A phenylalanine ringed by acidic side chains sits on a helix of our target, a RelE/ParE family toxin from a type II toxin-antitoxin system in Flavobacteriaceae. The binding site takes in that helix, a second helix and a stretch of chain near the N-terminus.

Target sequence: MLTIKNYELTNEADADLDAIFDYTEKKHNQDQAILYLSNIEDLFFKLCKQPNLGRLRNDIKENLYSFPIQKHLVFYTIDINKLIIIRVLHGSRDMPKHLKPK

The starting design, a 94-residue minibinder: MSSVNPNGSSLDDPIRVEEGGEDVKRTYYARVEKTEDGNVKLSIQEQDNGKELKPKEVYTIPASNLRKEIKKLLKGYPSYLQFLILKRALELLR

The predicted pose of the binder on its target:
């Protein structure tokens, strides 16, 4: 788990961001990939300040929150003193299939 | 409310990423500088709970194909650290 200032990324979330960068770079260009990830980064800091802005997703998992950004959804949990980014998934994905424990 | 996070780090501030839990912390410090010939100098220090694990590593990265070179050089490092290094390097070269 990676801690970047005010929030933590799970290993899965770190991999999600890497994949988003590579896809965006291939589909468009590097400048667009940097901009897209920078916008996601800005959202992470916004959520650190106002963690209750997201929608509660008890339909998927207890105490899970989601917040949309461009074509993705950021899934996170709120721990006592930190925001934990669980996944960053494309909004067209079948969300229960990708987030439910097995 | 406490102080807001500043807009991105100053170019003089090292990039800092922590890995691990509360009992064991691996901290990466990265400093990115533009060289006189227009390439990128990357200094990386890795610490385990505040103790330096090995001597600071210093690399010169060609300005062309920065992402490819960074991914090759930092294989095994967190992907987000690599992104932050790339972002800083591109800002310096503009």
């Amino acid at each position: 788990m990676l801690t970047i200032k005010n929030y933590e990324l799970t290993n899965e979330a770190d991999a999600d961001l890497d994949a988003i960068f590579d896809y965006t770079e291939k589909k468009h260009n590097q400048d667009q990939a940097i901009l897209y990830l920078s916008n996601i980064e800005d959202l992470f800091f916004k959520l650190c300040k106002q963690p209750n802005l997201g929608r509660l997703r008890n339909d998927i998992k207890e105490n899970l929150y989601s917040f949309p950004i461009q074509k993705h959804l950021v899934f996170y949990t709120i721990d006592i003193n930190k925001l934990i980014i669980i996944r960053v998934l494309h909004g067209s994905r079948d969300m229960p299939k990708h987030l439910k424990p097995k | 409310m406490s102080s807001v996070n500043p807009n991105g780090s100053s170019l003089d501030d090292p990039i800092r990423v922590e890995e691990g839990g509360e009992d064991v912390k691996r901290t990466y410090y990265a400093r990115v500088e533009k060289t006189e010939d227009g390439n990128v100098k990357l200094s990386i220090q890795e610490q385990d709970n505040g103790k330096e694990l090995k001597p600071k590593e210093v690399y010169t990265i060609p300005a062309s194909n920065l992402r490819k070179e960074i991914k090759k050089l930092l294989k095994g490092y967190p992907s987000y650290l690599q992104f932050l290094i790339l972002k800083r390097a591109l800002e310096l070269l503009r």

Every structure and every effect on binding here is a computed estimate, with no measurement behind it.

In the starting model, the binder's first helix offers Arg67 and Lys71 to the acidic residues around target Phe21. Its second helix lays Tyr80, Phe83, Leu86 and Leu90 against hydrophobic side chains, and its first strand runs beside the target's N-terminus. Each mutant is built on the running best and compared with it, beginning with this design.

## Mutant 1: S79M

What verdict would you give S79M for binding the target?

Result: Unfavourable; predicted binding goes down. Ser79, in the binder's second helix, has a backbone hydrogen bond with target Asp14 and rests against Asp18. With methionine the binder adopts a different pose, in which this residue meets target Leu17 and Glu41. A long, greasy side chain may not fit the original acidic spot.

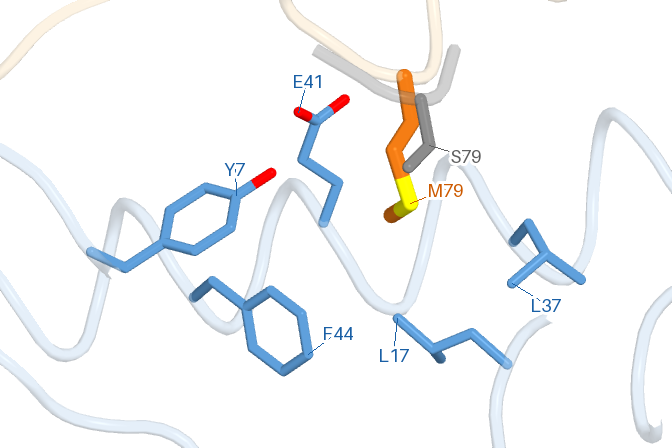
S79M near target Leu17 and Glu41, with the old binder laid onto the new pose, the old side chain in gray, the new one in orange and target residues in blue. These views use one predicted model apiece and draw its polar contacts as dashes; the text counts only contacts that most of the models share.

## Mutant 2: L86Y

Would L86Y make the binder grip the target any differently from the running best?

Result: Yes, far more weakly, by prediction. Leu86, on the binder's second helix, lies against target Phe21. With tyrosine there, no reliable bound arrangement emerges. The larger ring and its polar hydroxyl plausibly disturb a close hydrophobic fit.

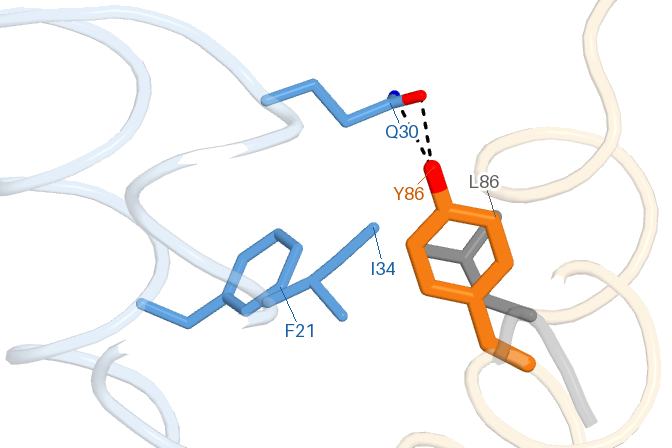
L86Y with target Phe21, Gln30 and Ile34.

## Mutant 3: S79A+K87Q

Is S79A+K87Q worth making?

Result: Probably not; binding is predicted to fall sharply. Binder Ser79 sits by target Asp14 and Asp18, while binder Lys87 hydrogen bonds to target Ser38 and forms a salt bridge with Glu41. The mutant gives up a hydroxyl and a positive charge, and cannot be placed with confidence. This pair alone cannot tell us which loss matters.

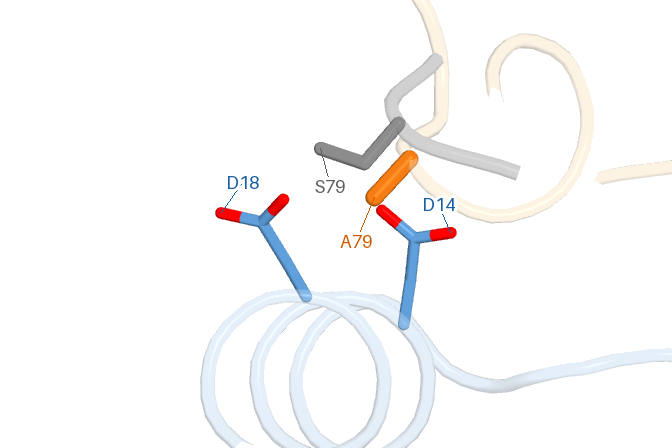
S79A beside target Asp14 and Asp18.

## Mutant 4: L84Y

Does L84Y improve complementarity with the target?

Result: No, modelled binding becomes much worse. Leu84, in the binder's second helix, only grazes target Glu41. Tyrosine reaches target Phe45, but the pose shifts. Binder Lys71 trades its salt bridge with target Asp22 for one with Asp14, and binder Ser79 leaves target Asp14 and Asp18 for Leu9. The new aromatic contact seems to come at the expense of the wider fit.

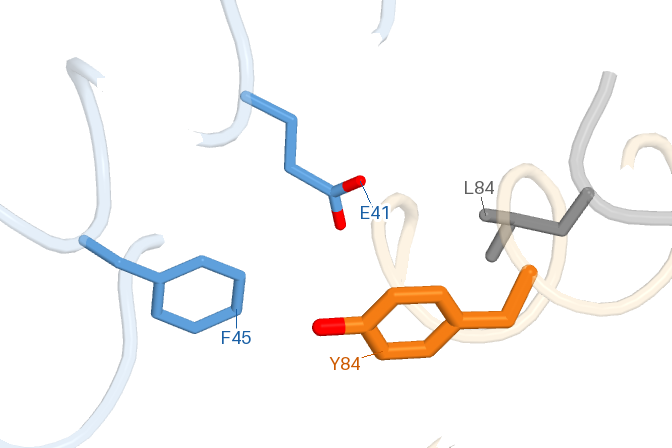
L84Y with target Glu41 and Phe45.

## Mutant 5: V4E+F83M

How would you judge V4E+F83M for binding?

Result: Strongly unfavourable; computed binding drops a long way. Binder Val4 is a loop residue with no lasting target contact, whereas binder Phe83 nestles among target Phe21, Ile34 and Leu37. The mutant has no dependable pose. Losing the ring is the likelier cause, though the two changes are not separated.

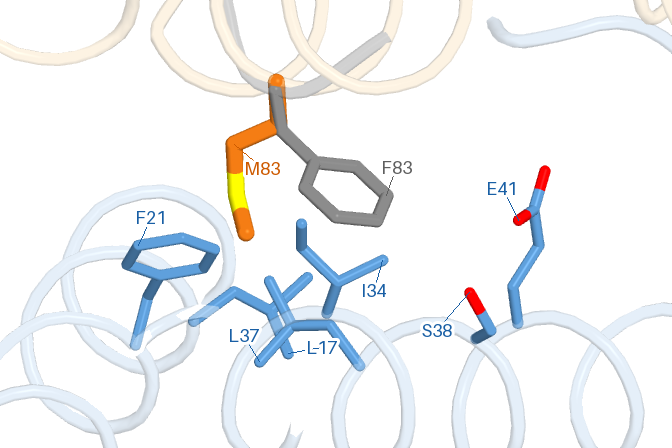
F83M laid onto the earlier pose, among target Phe21, Ile34 and Leu37.

## Mutant 6: F83T

Would F83T alter how well the binder holds the target?

Result: Yes, the predicted hold is far weaker. Threonine is short, branched and partly polar, so it probably cannot span target Phe21, Ile34 and Leu37 as phenylalanine does. The binder's position on the target becomes uncertain.

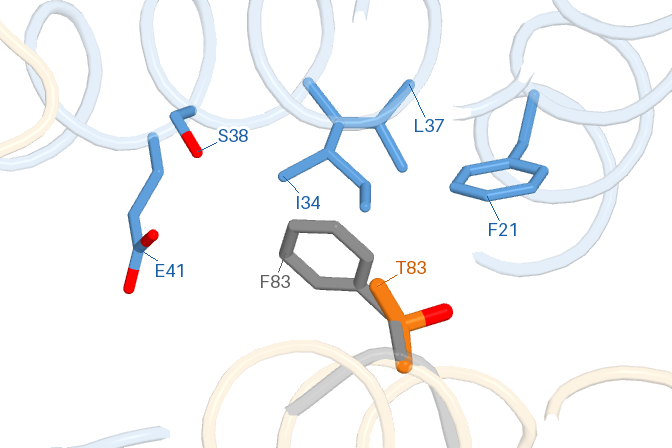
F83T laid onto the earlier pose, facing target Phe21, Ile34 and Leu37.

## Mutant 7: F83H

What about F83H: is it worth it?

Result: Probably not; a large loss of binding is predicted. Histidine keeps a flat ring to offer the same hydrophobic patch, yet no convincing complex forms in the model. Its ring is smaller and carries nitrogens that are costly to bury, which suggests that aromatic shape alone is not enough.

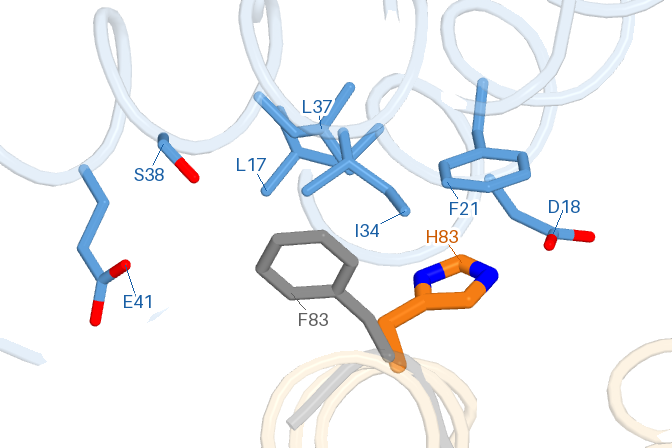
F83H laid onto the earlier pose, with target Leu17, Phe21, Ile34 and Leu37.

## Mutant 8: E69D

Does E69D make the binder a better match for the target?

Result: No, predicted binding worsens greatly. Glu69, in the binder's first helix, makes no consistent contact with the target, yet shortening it leaves no trustworthy pose. The contacts do not explain this. Aspartate is less comfortable in helices than glutamate, so an effect on the binder's own fold is one possibility.

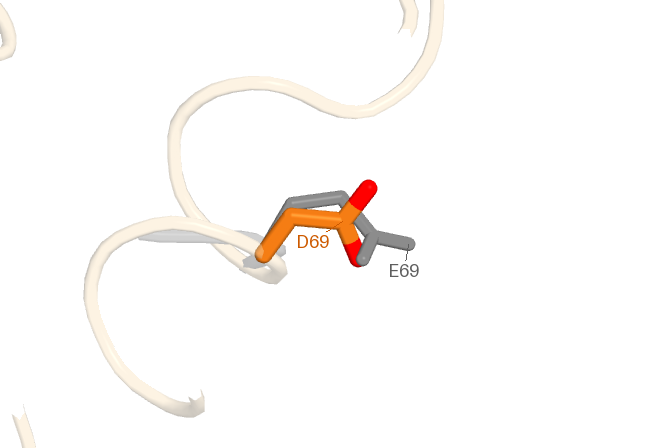
E69D laid onto the earlier pose, with no target residue close enough to draw.

## Mutant 9: R67K+K87Q

What is your verdict on R67K+K87Q?

Result: Unfavourable; expected binding goes down steeply. Binder Arg67 forms salt bridges with target Asp18, Asp22 and Glu25 while leaning on Phe21. Lysine keeps the charge but lacks arginine's broad, flat tip, and glutamine at 87 has no charge to offer target Glu41. The mutant is not reliably placed, and either change could be responsible.

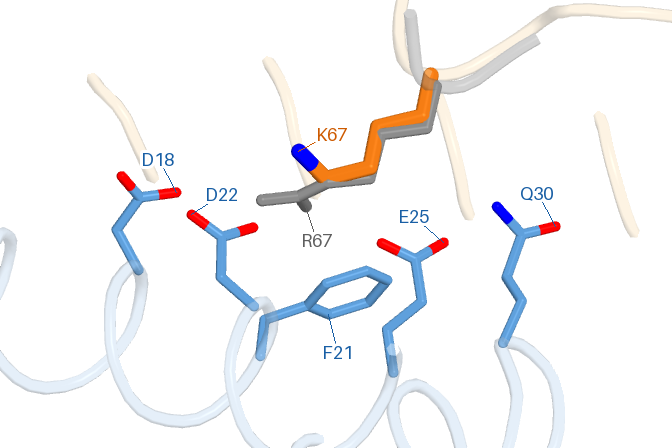
R67K laid onto the earlier pose, near target Asp18, Phe21, Asp22 and Glu25.

## Mutant 10: N65S+L73K

Would N65S+L73K bind any differently from the running best?

Result: Yes, more weakly in the model. Neither Asn65, in a binder loop, nor Leu73, in its first helix, normally keeps in touch with the target. The mutant takes a different pose, where Ser65 has a backbone hydrogen bond with target Gln30 and Lys73 finds no regular partner. These contacts do not account for the decline.

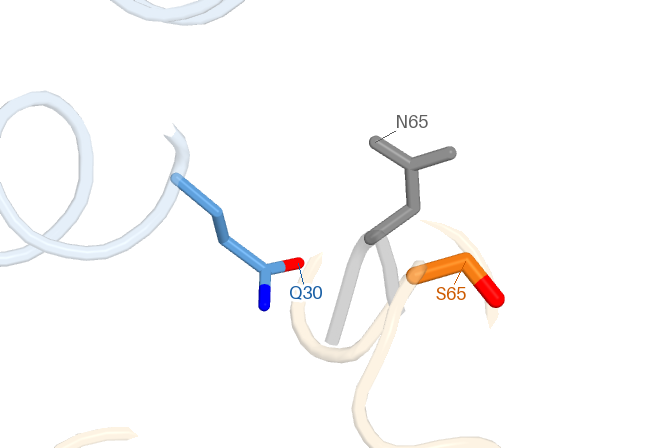
N65S near target Gln30, with the old binder laid onto the new pose.

## Mutant 11: E22Y+F83A

Is there anything to gain from E22Y+F83A?

Result: Probably not; binding is predicted to fall a long way. The binder's loop residue Glu22 merely brushes target Lys82, while alanine at 83 removes the ring that meets target Phe21, Ile34 and Leu37. No clear pose remains. The single changes at 83 make F83A the main suspect, although E22Y may contribute.

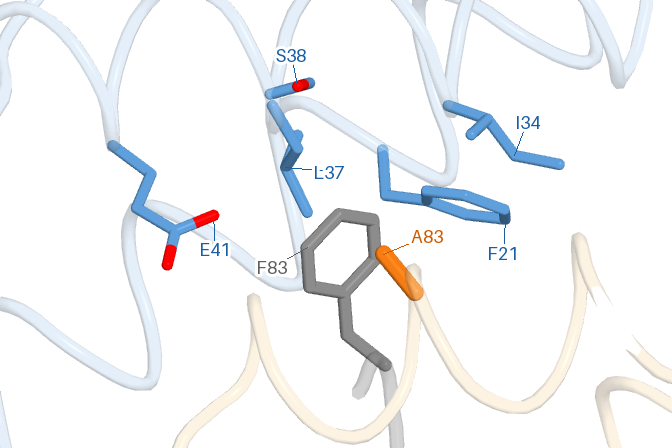
F83A with target Phe21, Ile34 and Leu37.

## Mutant 12: K71F

Does K71F improve the fit at the interface?

Result: No, computed binding is far worse. Binder Lys71 pairs with target Asp22, and with phenylalanine the model cannot settle on a placement. A hydrophobic ring has no way to keep that salt bridge and is probably a poor neighbour for such an acidic surface.

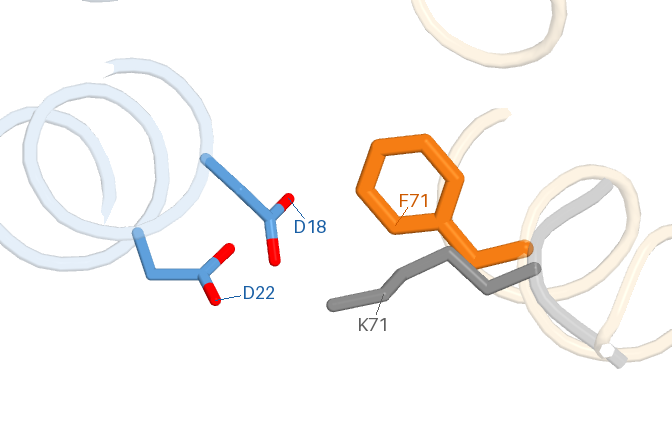
K71F laid onto the earlier pose, beside target Asp18 and Asp22.

## Mutant 13: E18T+V24L

How would you rate E18T+V24L for binding the target?

Result: Favourable; predicted binding goes up. Glu18, in the binder's first strand, pairs backbone to backbone with target Thr3. In the shifted pose, Thr18 pairs with target Leu9 instead and lies against Glu8. Binder Gly20 also bonds to the Leu9 backbone, while binder Pro6 and Tyr80 pick up target Phe45 and Phe44, respectively.

Threonine's liking for strands may encourage this pairing. Position 24 has no persistent target contact before or after, but neither change is tested alone. Both are carried forward in the new running best.

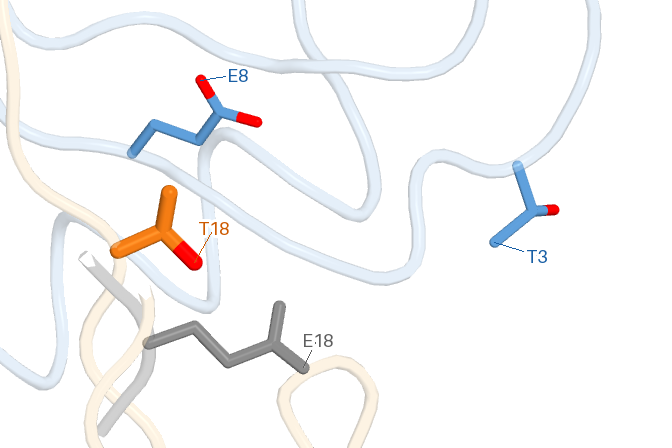
E18T with target Thr3 and Glu8.

## Mutant 14: K87Q

Would K87Q bind any differently from the new running best?

Result: Yes, it is expected to bind much more weakly. Binder Lys87 forms a salt bridge with target Glu41, whereas glutamine hydrogen bonds to target Ser38. A neutral hydrogen bond appears to be a poor substitute for the charge pair. That loss may also have hurt both earlier mutants containing K87Q.

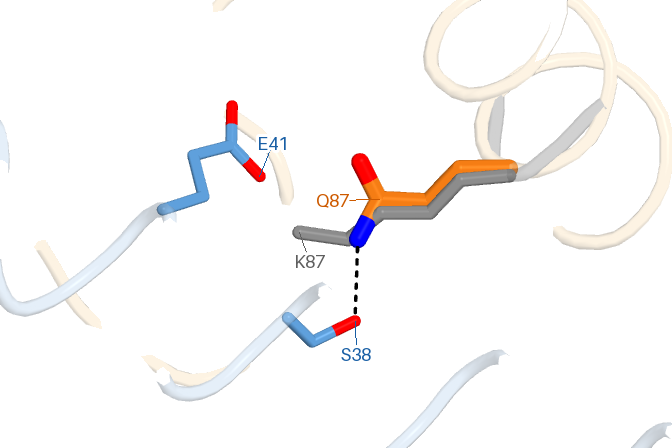
K87Q beside target Ser38 and Glu41.

## Mutant 15: T18V+K87L

Would T18V+K87L be worth a try?

Result: Probably not; a steep fall in binding is predicted. Leucine at 87 touches target Ser38 and Glu41 but cannot form the salt bridge. Valine at 18 lacks threonine's contacts with target Glu8 and Leu9, and only skims Asn6.

As the pose shifts, binder Gly20 and Tyr80 lose their hydrogen bonds to target Leu9 and Tyr7. Target Ile34 loses binder Phe83 and gains binder Leu90, and binder Lys71 gains a salt bridge to target Asp18. The missing charge at 87 is a plausible cause, though T18V may share the blame.

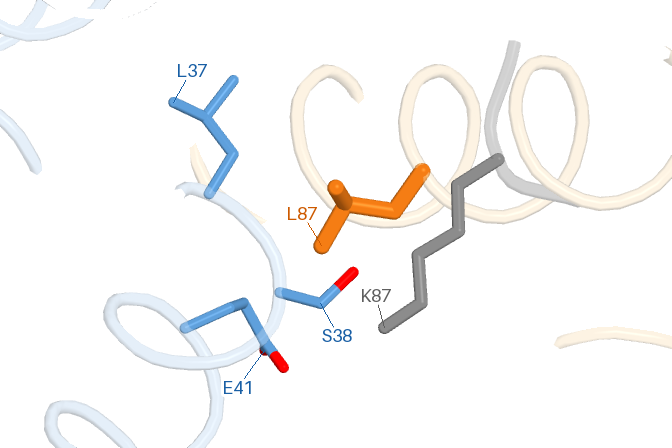
K87L with target Leu37, Ser38 and Glu41.

## Mutant 16: L86I

Does L86I make the two surfaces more complementary?

Result: No, predicted binding worsens sharply. In the running best, binder Leu86 rests on target Phe21 and Ile34. Isoleucine is just as large and greasy but branches closer to the backbone, and it yields no credible pose. Together with L86Y, this suggests that the spot is sensitive to shape.

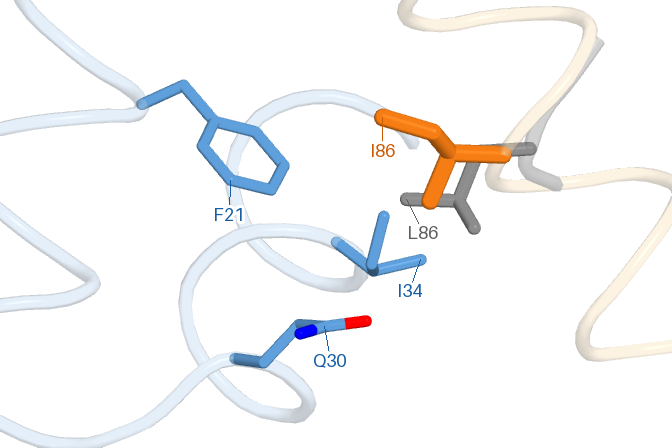
L86I near target Phe21, Gln30 and Ile34.

## Mutant 17: R67I+P78E

What verdict does R67I+P78E deserve?

Result: Unfavourable; modelled binding goes down by a wide margin. Binder Arg67 here lies against target Phe21 and pairs with Asp22, while the binder's loop residue Pro78 hardly reaches target Asp14. The mutant's placement is unresolved. Removing a positive charge and adding a negative one could each hurt beside this acidic helix.

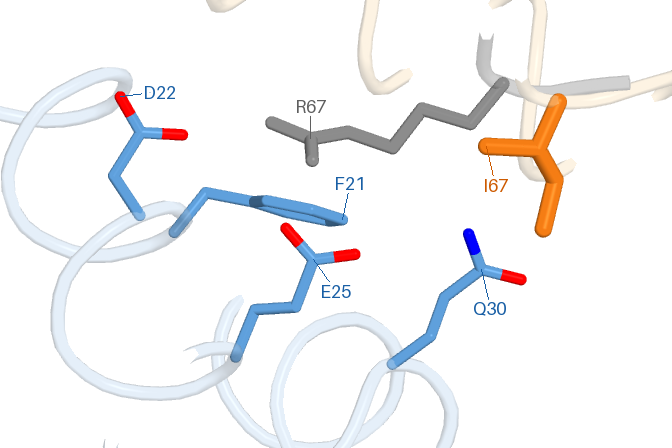
R67I laid onto the earlier pose, with target Phe21, Asp22 and Glu25.

## Mutant 18: E19V

Would E19V leave the binder holding the target any differently?

Result: Yes, more strongly, according to the prediction. Glu19, in the binder's first strand, sits against target Asn11 and Asp14, bringing negative charges close together. Valine keeps the Asn11 contact and meets target Leu9. It probably helps by relieving repulsion and adding hydrophobic contact, and it suits a strand too. E19V joins the running best.

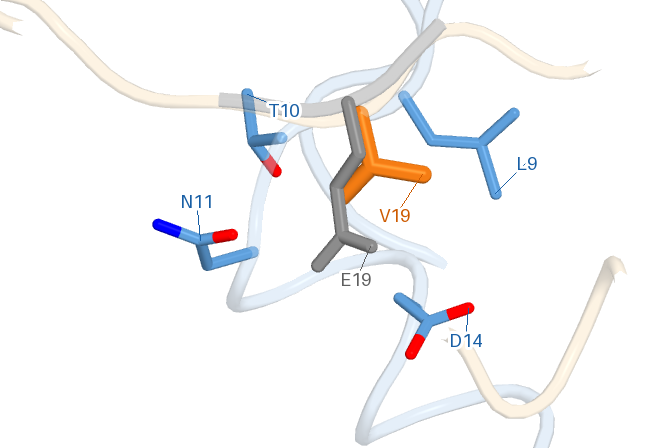
E19V with target Leu9, Asn11 and Asp14.

## Mutant 19: S79A

Is S79A worth making on its own?

Result: Not for binding; essentially no change is expected. Alanine keeps the backbone hydrogen bond with target Asp14 and still rests against Asp18, losing only serine's hydrogen bond to Asp18. Set beside S79M, this suggests that small size matters more than the hydroxyl. It also points to K87Q as the trouble in S79A+K87Q, albeit in a different background. The running best keeps serine.

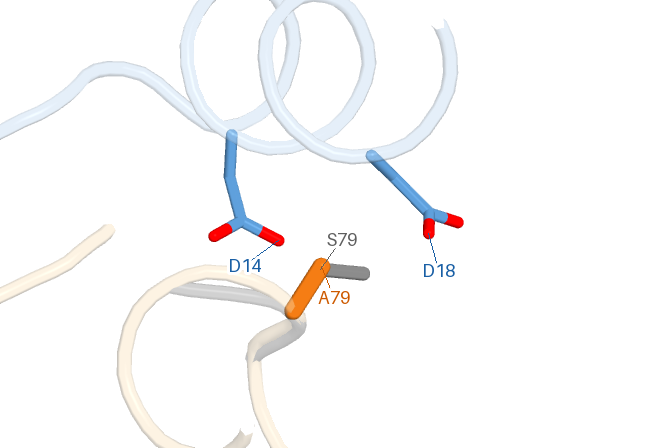
S79A next to target Asp14 and Asp18.

## What this target wants

The best design overall carries E18T+E19V+V24L and is predicted to bind far better than the start, with a confidently modelled interface.

Its sequence: MSSVNPNGSSLDDPIRVTVGGEDLKRTYYARVEKTEDGNVKLSIQEQDNGKELKPKEVYTIPASNLRKEIKKLLKGYPSYLQFLILKRALELLR

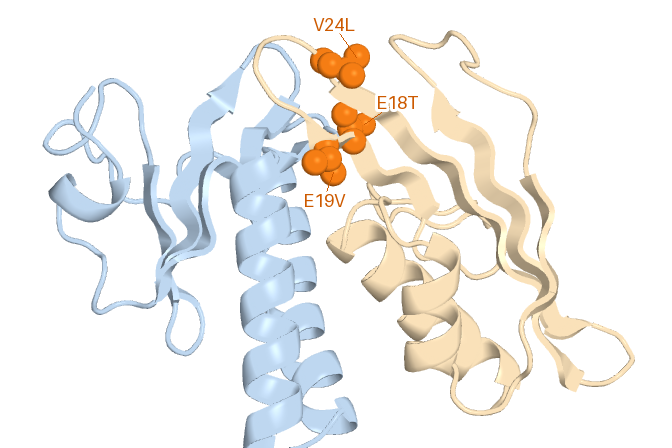
The whole final complex, with the target in pale blue, the binder in pale orange and the side chains that differ from the start as orange spheres.

The predictions favour a closely fitted hydrophobic centre on the binder's second helix. That means phenylalanine at 83, against target Phe21, Ile34 and Leu37, and leucine at 86, against Ile34. Binder Tyr80 also contacts target Tyr7, Leu9, Leu17 and Phe44, though no mutant tests it. Position 79 does best with a small residue, either serine or alanine.

Around that centre, the predictions favour positive charges facing the target's acids: Arg67 toward target Asp22 and Glu25, Lys71 toward Asp22, and Lys87 toward Glu41. Single changes support both lysines, while Arg67 is only ever changed alongside another residue. In the binder's first strand, the preferred arrangement pairs the backbones of Thr18 and Gly20 with target Leu9, with an uncharged valine between them.

The changes to avoid, on this computed evidence, are smaller or more polar residues at 83, a different shape at 86, extra bulk at 79 or 84, loss of positive charge at 71 or 87, and an acid at 19 beside target Asp14. Aspartate at 69 is disfavoured too, even though that position makes no regular contact with the target.